# Nanobody mutations at a helical surface of VapC

A tryptophan on a helix of the bacterial ribonuclease VapC marked this site, where aromatic side chains from a nanobody gathered around it. All structures were computed, and every statement about binding was inferred from them rather than measured.

Target sequence: MKRFLVDTNIPSELTRERPDLRIADFLNRTPQGNILLSVMTIGEICKGIDTLPVSRKRTELQQWLDGDVRHWFAGRILPITEEVAERWGRLAADAKLSGRPLALVDGLIAATALEHDLVLVTRNTRDFANLGVDLLNPWEL

Starting nanobody: QLQLVESGGGLVQAGGSMRLSCAASRNIFFAYVGWHRQAPGKQRELVAKIGARIIYYADSVKGRFTISRDNTKNTVYLQMNSLKVEDTAVYYCAASFNLRGDDYWGQGTQVTVSS

Numbering is sequential along each chain and follows no antibody scheme. VapC Trp72 contacted nanobody Phe29, Phe30 and Tyr32 in CDR1 and Ala52 in CDR2. Each design was made from and compared with the baseline, the best sequence up to that point.

## Tyr32Asn

Tyr32Asn ranked worse than the starting baseline. The tyrosine had hydrogen-bonded to VapC Asp68 and rested against both Asp68 and Trp72. The mutant could not be placed reliably, but asparagine probably lacked the reach and flat surface to do both jobs.

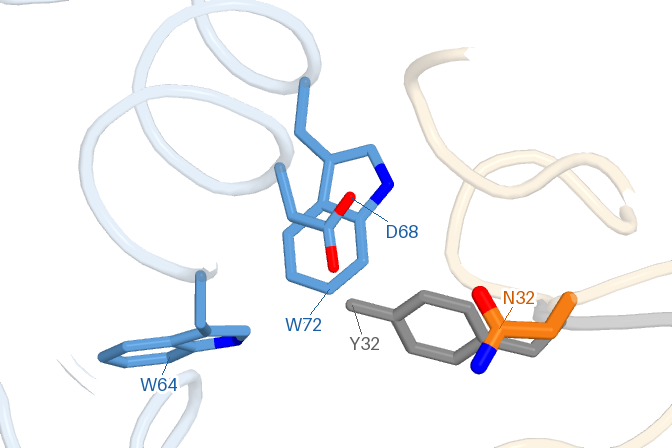
Tyr32Asn is shown with the old side chain gray, the new one orange and target Trp64, Asp68 and Trp72 blue. Here and below, any dashes link polar atoms that lie close in one sampled model; a bond that most other predictions lack is treated as absent in the text.

## Phe29Trp/Asn98Met

Phe29Trp/Asn98Met was a predicted loss. Phe29 had lain against target Gln32 and Trp72, while Asn98 in CDR3 touched target Pro19 and hydrogen-bonded to the Arg16 backbone. Methionine cannot supply that bond, and tryptophan needs more room, but the uncertain model confirmed neither explanation.

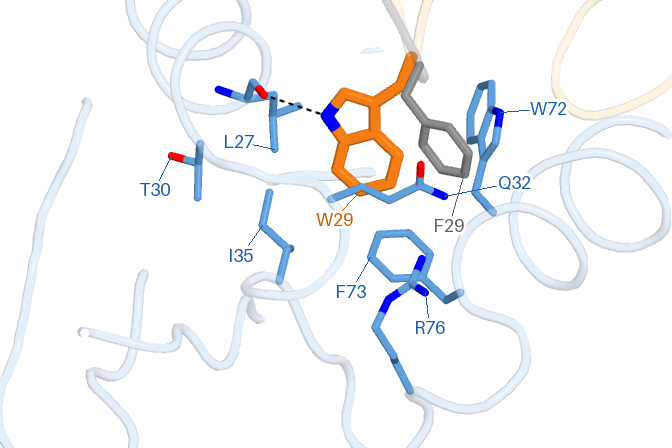
Phe29Trp is shown near target Gln32, Trp72 and Arg76.

## Phe30Leu/Ala52Tyr

Phe30Leu/Ala52Tyr came out far behind, with no dependable binding geometry. Phe30 had occupied a largely hydrophobic patch of VapC Leu27, Gln32, Ile35, Trp72 and Phe73. Ala52 had sat close enough to target Asp68 for a backbone hydrogen bond. Leucine may have underfilled the first site, or tyrosine crowded the second.

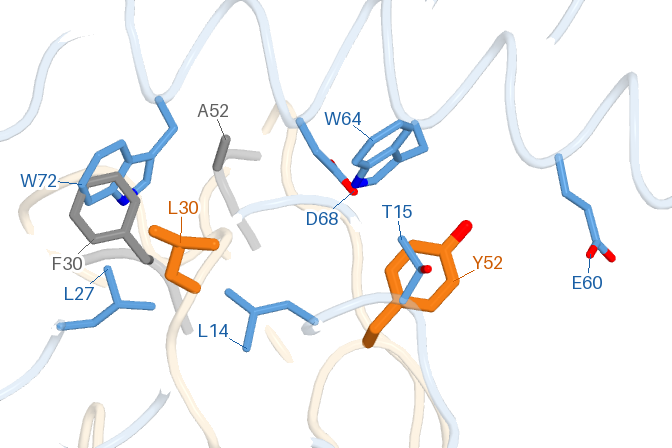
Phe30Leu/Ala52Tyr appears with target Leu27, Asp68 and Trp72.

## Tyr32Leu/Asn98Tyr

Tyr32Leu/Asn98Tyr was expected to reduce affinity. It replaced the side chains that had hydrogen-bonded to VapC Asp68 and the Arg16 backbone. Leucine has no polar group, and tyrosine holds its hydroxyl well beyond an asparagine amide, so both bonds were plausibly lost, although the new contacts were unresolved.

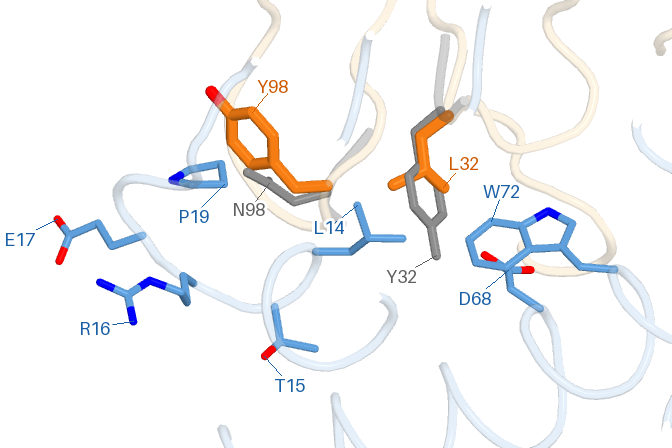
Tyr32Leu/Asn98Tyr is drawn beside target Arg16, Pro19, Asp68 and Trp72.

## Arg26Ser/Phe97Ile

Arg26Ser/Phe97Ile ranked worse. Arg26 in CDR1 and Phe97 in CDR3 had both leaned on VapC Asn28, with the ring also covering Ala24 and Leu27 of that helix. No reliable complex emerged, but the smaller replacements may have left this surface poorly covered.

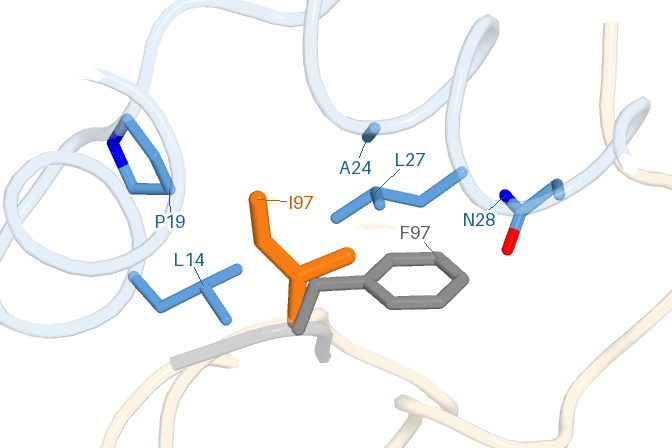
Phe97Ile is shown with target Ala24, Leu27 and Asn28.

## Tyr32Leu/Asn98Glu

Tyr32Leu/Asn98Glu produced a large predicted loss and an ill-defined interface. Leucine again removed the hydroxyl that had bonded to VapC Asp68. Since Tyr32Leu/Asn98Tyr had fallen less far, glutamate seemed the more damaging partner, perhaps because it brought a charge and no hydrogen-bond donor toward the target Arg16 backbone.

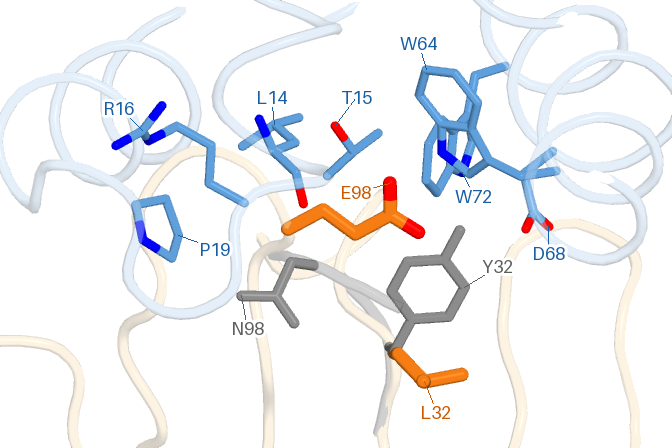
Tyr32Leu/Asn98Glu is overlaid on the baseline pose near target Arg16, Asp68 and Trp72.

## Arg53Val/Tyr104Trp

Arg53Val/Tyr104Trp ranked better and became the baseline. In CDR2, Arg53 had contacted VapC Gly67, whereas valine settled against His71, a helical turn along. In CDR3, Tyr104 had grazed target Leu21, and tryptophan made no persistent contact. Compact valine may have suited the helix better than flexible arginine, but neither mutation was tested alone.

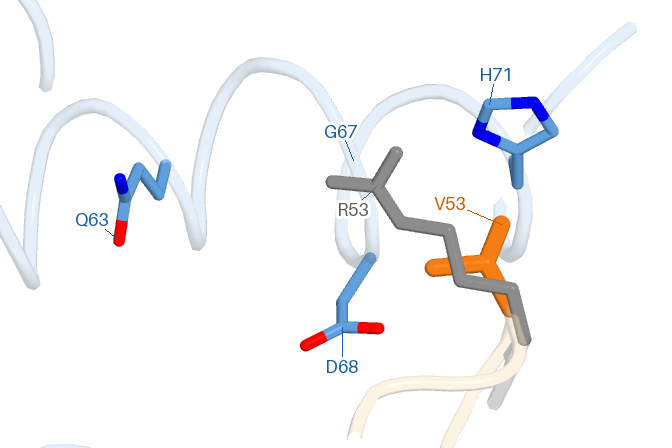
Arg53Val appears beside target Gly67, Asp68 and His71.

## Phe29His/Arg100Gly

Phe29His/Arg100Gly fell far behind the new baseline and could not be positioned with confidence. Histidine put a smaller, polar ring where Phe29 had met VapC Gln32 and Trp72. Glycine removed the CDR3 salt bridge to target Glu60. Either change could have explained the result.

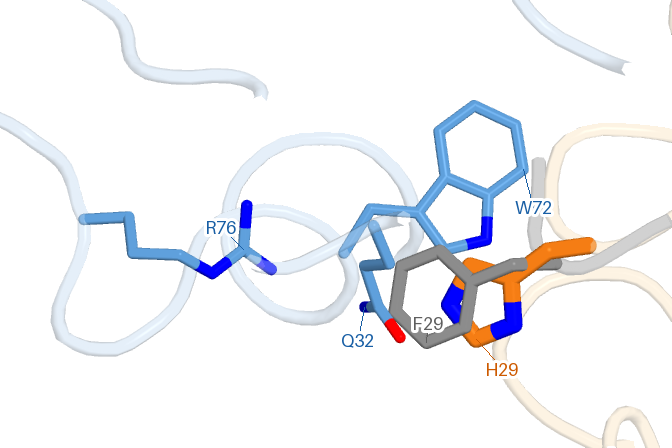
Phe29His is drawn with target Gln32, Trp72 and Arg76.

## Tyr32Thr/Phe97Val

Tyr32Thr/Phe97Val was expected to reduce affinity sharply. The original rings had reached separate VapC helices, Tyr32 at Asp68 and Trp72, and Phe97 at Ala24 and Asn28. Short, branched side chains probably could not span those distances, though their placement was uncertain.

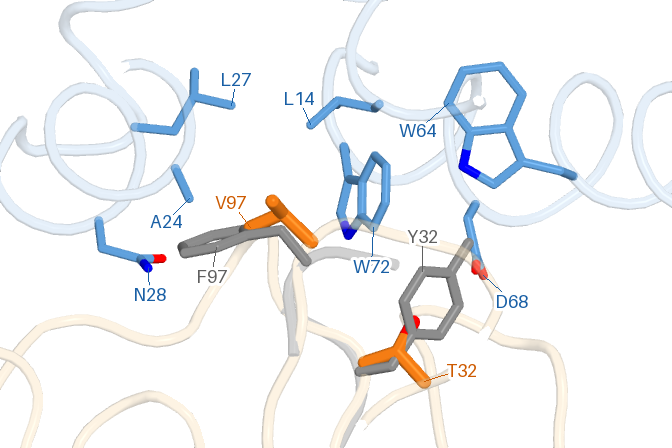
Tyr32Thr/Phe97Val is shown among target Ala24, Asn28, Asp68 and Trp72.

## Phe29Pro/Ala52Thr

Phe29Pro/Ala52Thr ranked far worse, yielding no trustworthy arrangement. Both original residues had made backbone hydrogen bonds, Phe29 to VapC Trp72 and Ala52 to Asp68. Proline constrains the backbone and lacks an amide hydrogen, while threonine adds bulk beside the main chain, so either might have disturbed these close approaches.

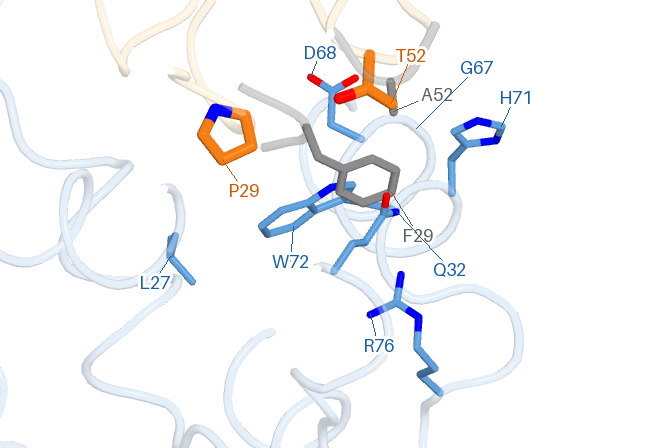
Phe29Pro/Ala52Thr appears near target Gln32, Asp68 and Trp72.

## Phe97Tyr/Asp103Gln

Phe97Tyr/Asp103Gln gave a predicted gain, and both CDR3 mutations were carried forward. Phe97 had contacted VapC Ala24 and Asn28, while tyrosine lay against Ala24 and Leu27. Asp103 had lacked a stable partner, and glutamine brushed target Pro19 and Leu21. The altered ring packing or the removal of a charge near nonpolar residues may have helped.

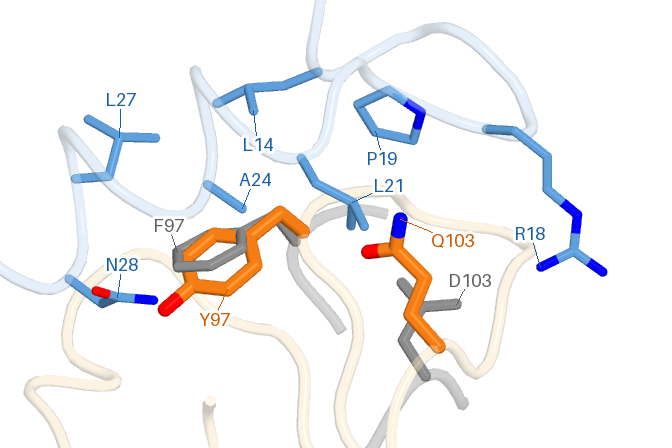
Phe97Tyr/Asp103Gln is drawn with target Pro19, Leu21, Ala24 and Leu27.

## Phe30Leu/Tyr97Asp

Phe30Leu/Tyr97Asp came out far behind this baseline. Both rings had touched VapC Leu27, with Phe30 extending to Ile35, Trp72 and Phe73. The new interface was unresolved, but less hydrophobic bulk and a carboxylate near target Ala24 and Leu27 were both plausible liabilities.

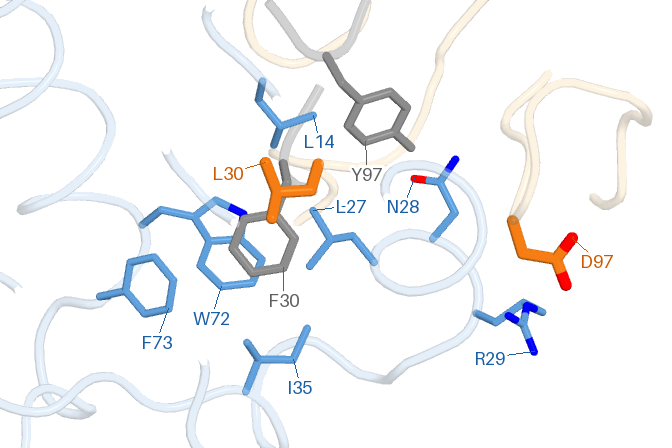
Phe30Leu/Tyr97Asp is shown beside target Leu27, Ile35, Trp72 and Phe73.

## Phe29Leu

Phe29Leu alone caused a large predicted loss. Leucine kept the contact with VapC Gln32 and the backbone hydrogen bond to Trp72, but no longer packed against that tryptophan. Elsewhere, nanobody Asn27 lost its hydrogen bond to target Gln32, and Asn98 its contact with Pro19. New interactions from nanobody Val53 to Gly67 and Tyr97 to Asn28 did not compensate. The phenyl ring therefore appeared to provide a fit that an aliphatic side chain could not.

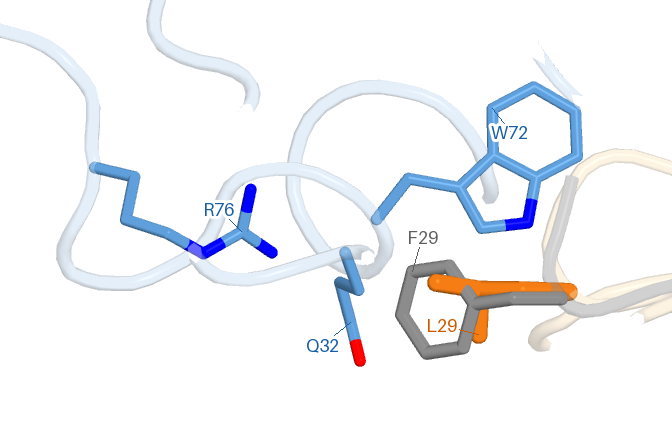
Phe29Leu appears with target Gln32, Trp72 and Arg76.

## Tyr32Trp/Tyr97Asp

Tyr32Trp/Tyr97Asp ranked far worse and lacked a credible pose. Tryptophan preserved aromatic character but was bulkier and had no hydroxyl for VapC Asp68. Aspartate replaced the ring covering target Ala24 and Leu27 with a charge, so the cost of tryptophan itself remained unknown.

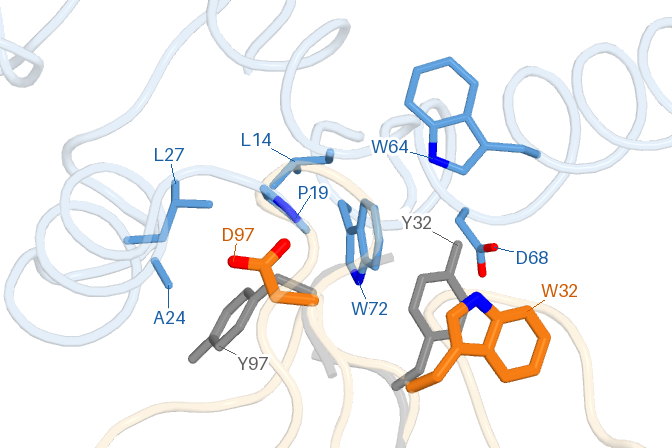
Tyr32Trp/Tyr97Asp is superimposed on the baseline pose near target Ala24, Leu27, Asp68 and Trp72.

## Tyr97Arg/Arg100Leu

Tyr97Arg/Arg100Leu was expected to reduce affinity greatly. It added a positive charge where tyrosine had met nonpolar VapC Ala24 and Leu27, and removed the one paired with Glu60. Both sites were probably mismatched, although the model was too uncertain to show how.

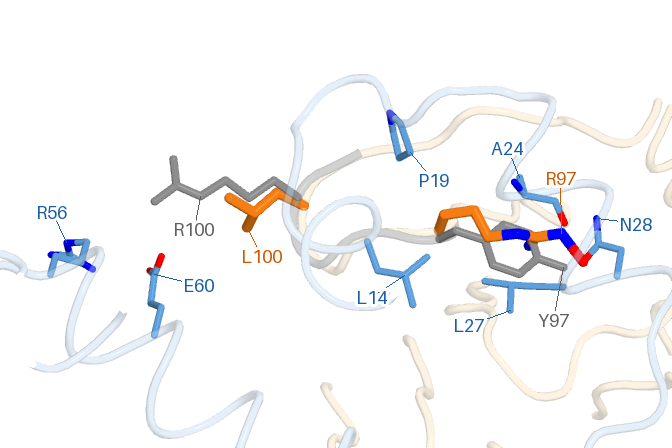
Tyr97Arg/Arg100Leu is drawn near target Ala24, Leu27 and Glu60.

## Ala52Arg

Ala52Arg by itself came out far behind. Alanine had nestled against VapC Asp68 and Trp72. Arginine contacted His71 and Trp72 but lost both the packing and the backbone hydrogen bond with Asp68, despite their opposite charges. Nanobody Val53 gained contact with target Gly67, while Asn27 lost a bond to the target Thr30 backbone. Small size seemed more valuable here than complementary charge.

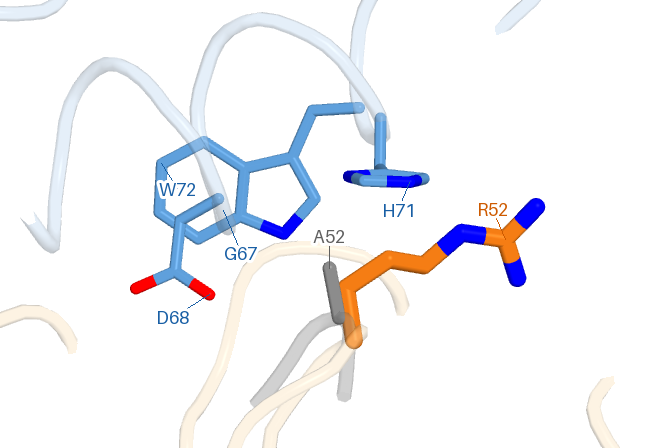
Ala52Arg is shown with target Gly67, Asp68, His71 and Trp72.

## Ile54Ser

Ile54Ser was expected to enhance affinity and joined the baseline. Isoleucine at this CDR2 position had made no lasting target contact, whereas serine hydrogen-bonded to VapC Asp68 through both backbone and side chain. Neighbouring Val53 added its own backbone bond to Asp68 and a contact with Gly67, and nanobody Arg26 reached target Arg29. A small polar residue apparently let the loop gather donors around the carboxylate.

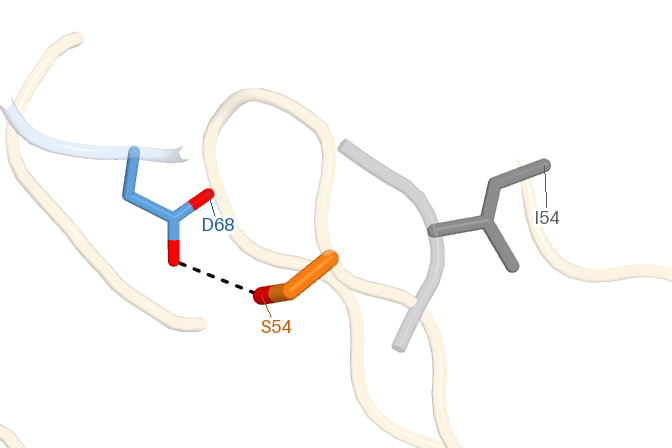
Ile54Ser appears beside target Asp68.

## Tyr32Asp

Tyr32Asp ranked far worse than the updated baseline. It removed the ring against VapC Trp72 and the hydroxyl bonded to Asp68. No reliable geometry was obtained, but repulsion between the aspartates may have compounded those losses.

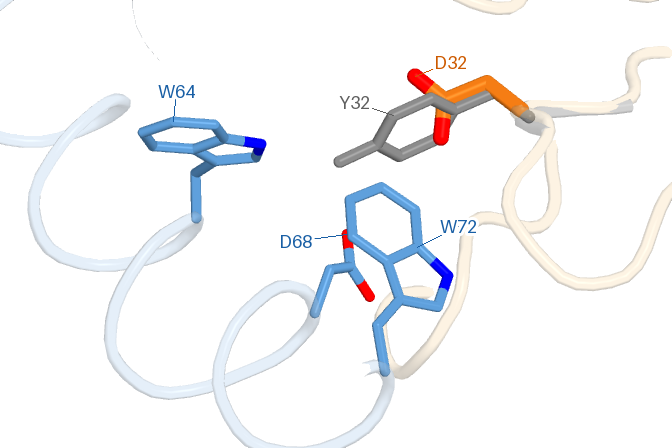
Tyr32Asp is laid onto the baseline pose with target Trp64, Asp68 and Trp72.

## Arg53Val/Ile54Ser/Phe97Tyr/Asp103Gln/Tyr104Trp

The best design combined these mutations and ranked far better than the start.

Final nanobody: QLQLVESGGGLVQAGGSMRLSCAASRNIFFAYVGWHRQAPGKQRELVAKIGAVSIYYADSVKGRFTISRDNTKNTVYLQMNSLKVEDTAVYYCAASYNLRGDQWWGQGTQVTVSS

Its interface was predicted with moderate confidence. In this model, Gln103 and Trp104 both rested on VapC Leu21, and Trp104 also reached Ala24. Nanobody Leu99 contacted target Thr15 and Trp64 and formed a main-chain hydrogen bond with Leu14.

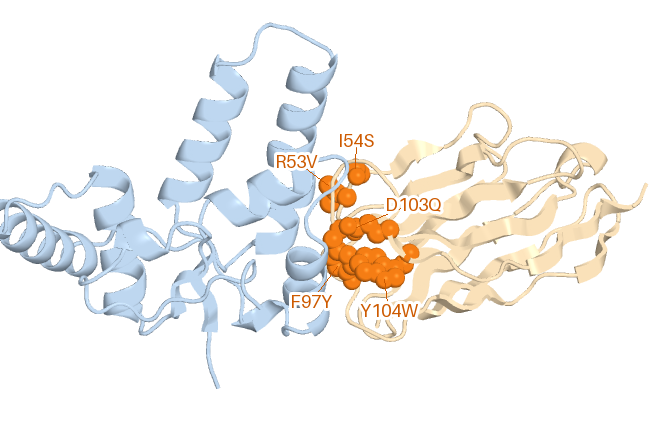
The final complex is shown with VapC pale blue, the nanobody pale orange and side chains differing from the start as orange spheres.

## What the predictions favored

The predictions favored aromatic packing around VapC Trp72 and hydrogen-bond donors around Asp68. On the nanobody, single mutations supported phenylalanine at 29, tyrosine at 32, a small residue such as alanine at 52 and serine at 54. Paired mutations pointed less directly to phenylalanine at 30, valine at 53 and an aromatic ring at 97, along with Asn98 for the target Arg16 backbone and Arg100 for target Glu60. Gln103 and Trp104 accompanied predicted gains, but their own contributions were not isolated.

The clearest changes to avoid were removing the ring at 29, placing a short or acidic residue at 32 and adding bulk at 52. Designs that put a charge at 97 or gave up the salt bridge at 100 also ranked far worse, though always alongside another mutation.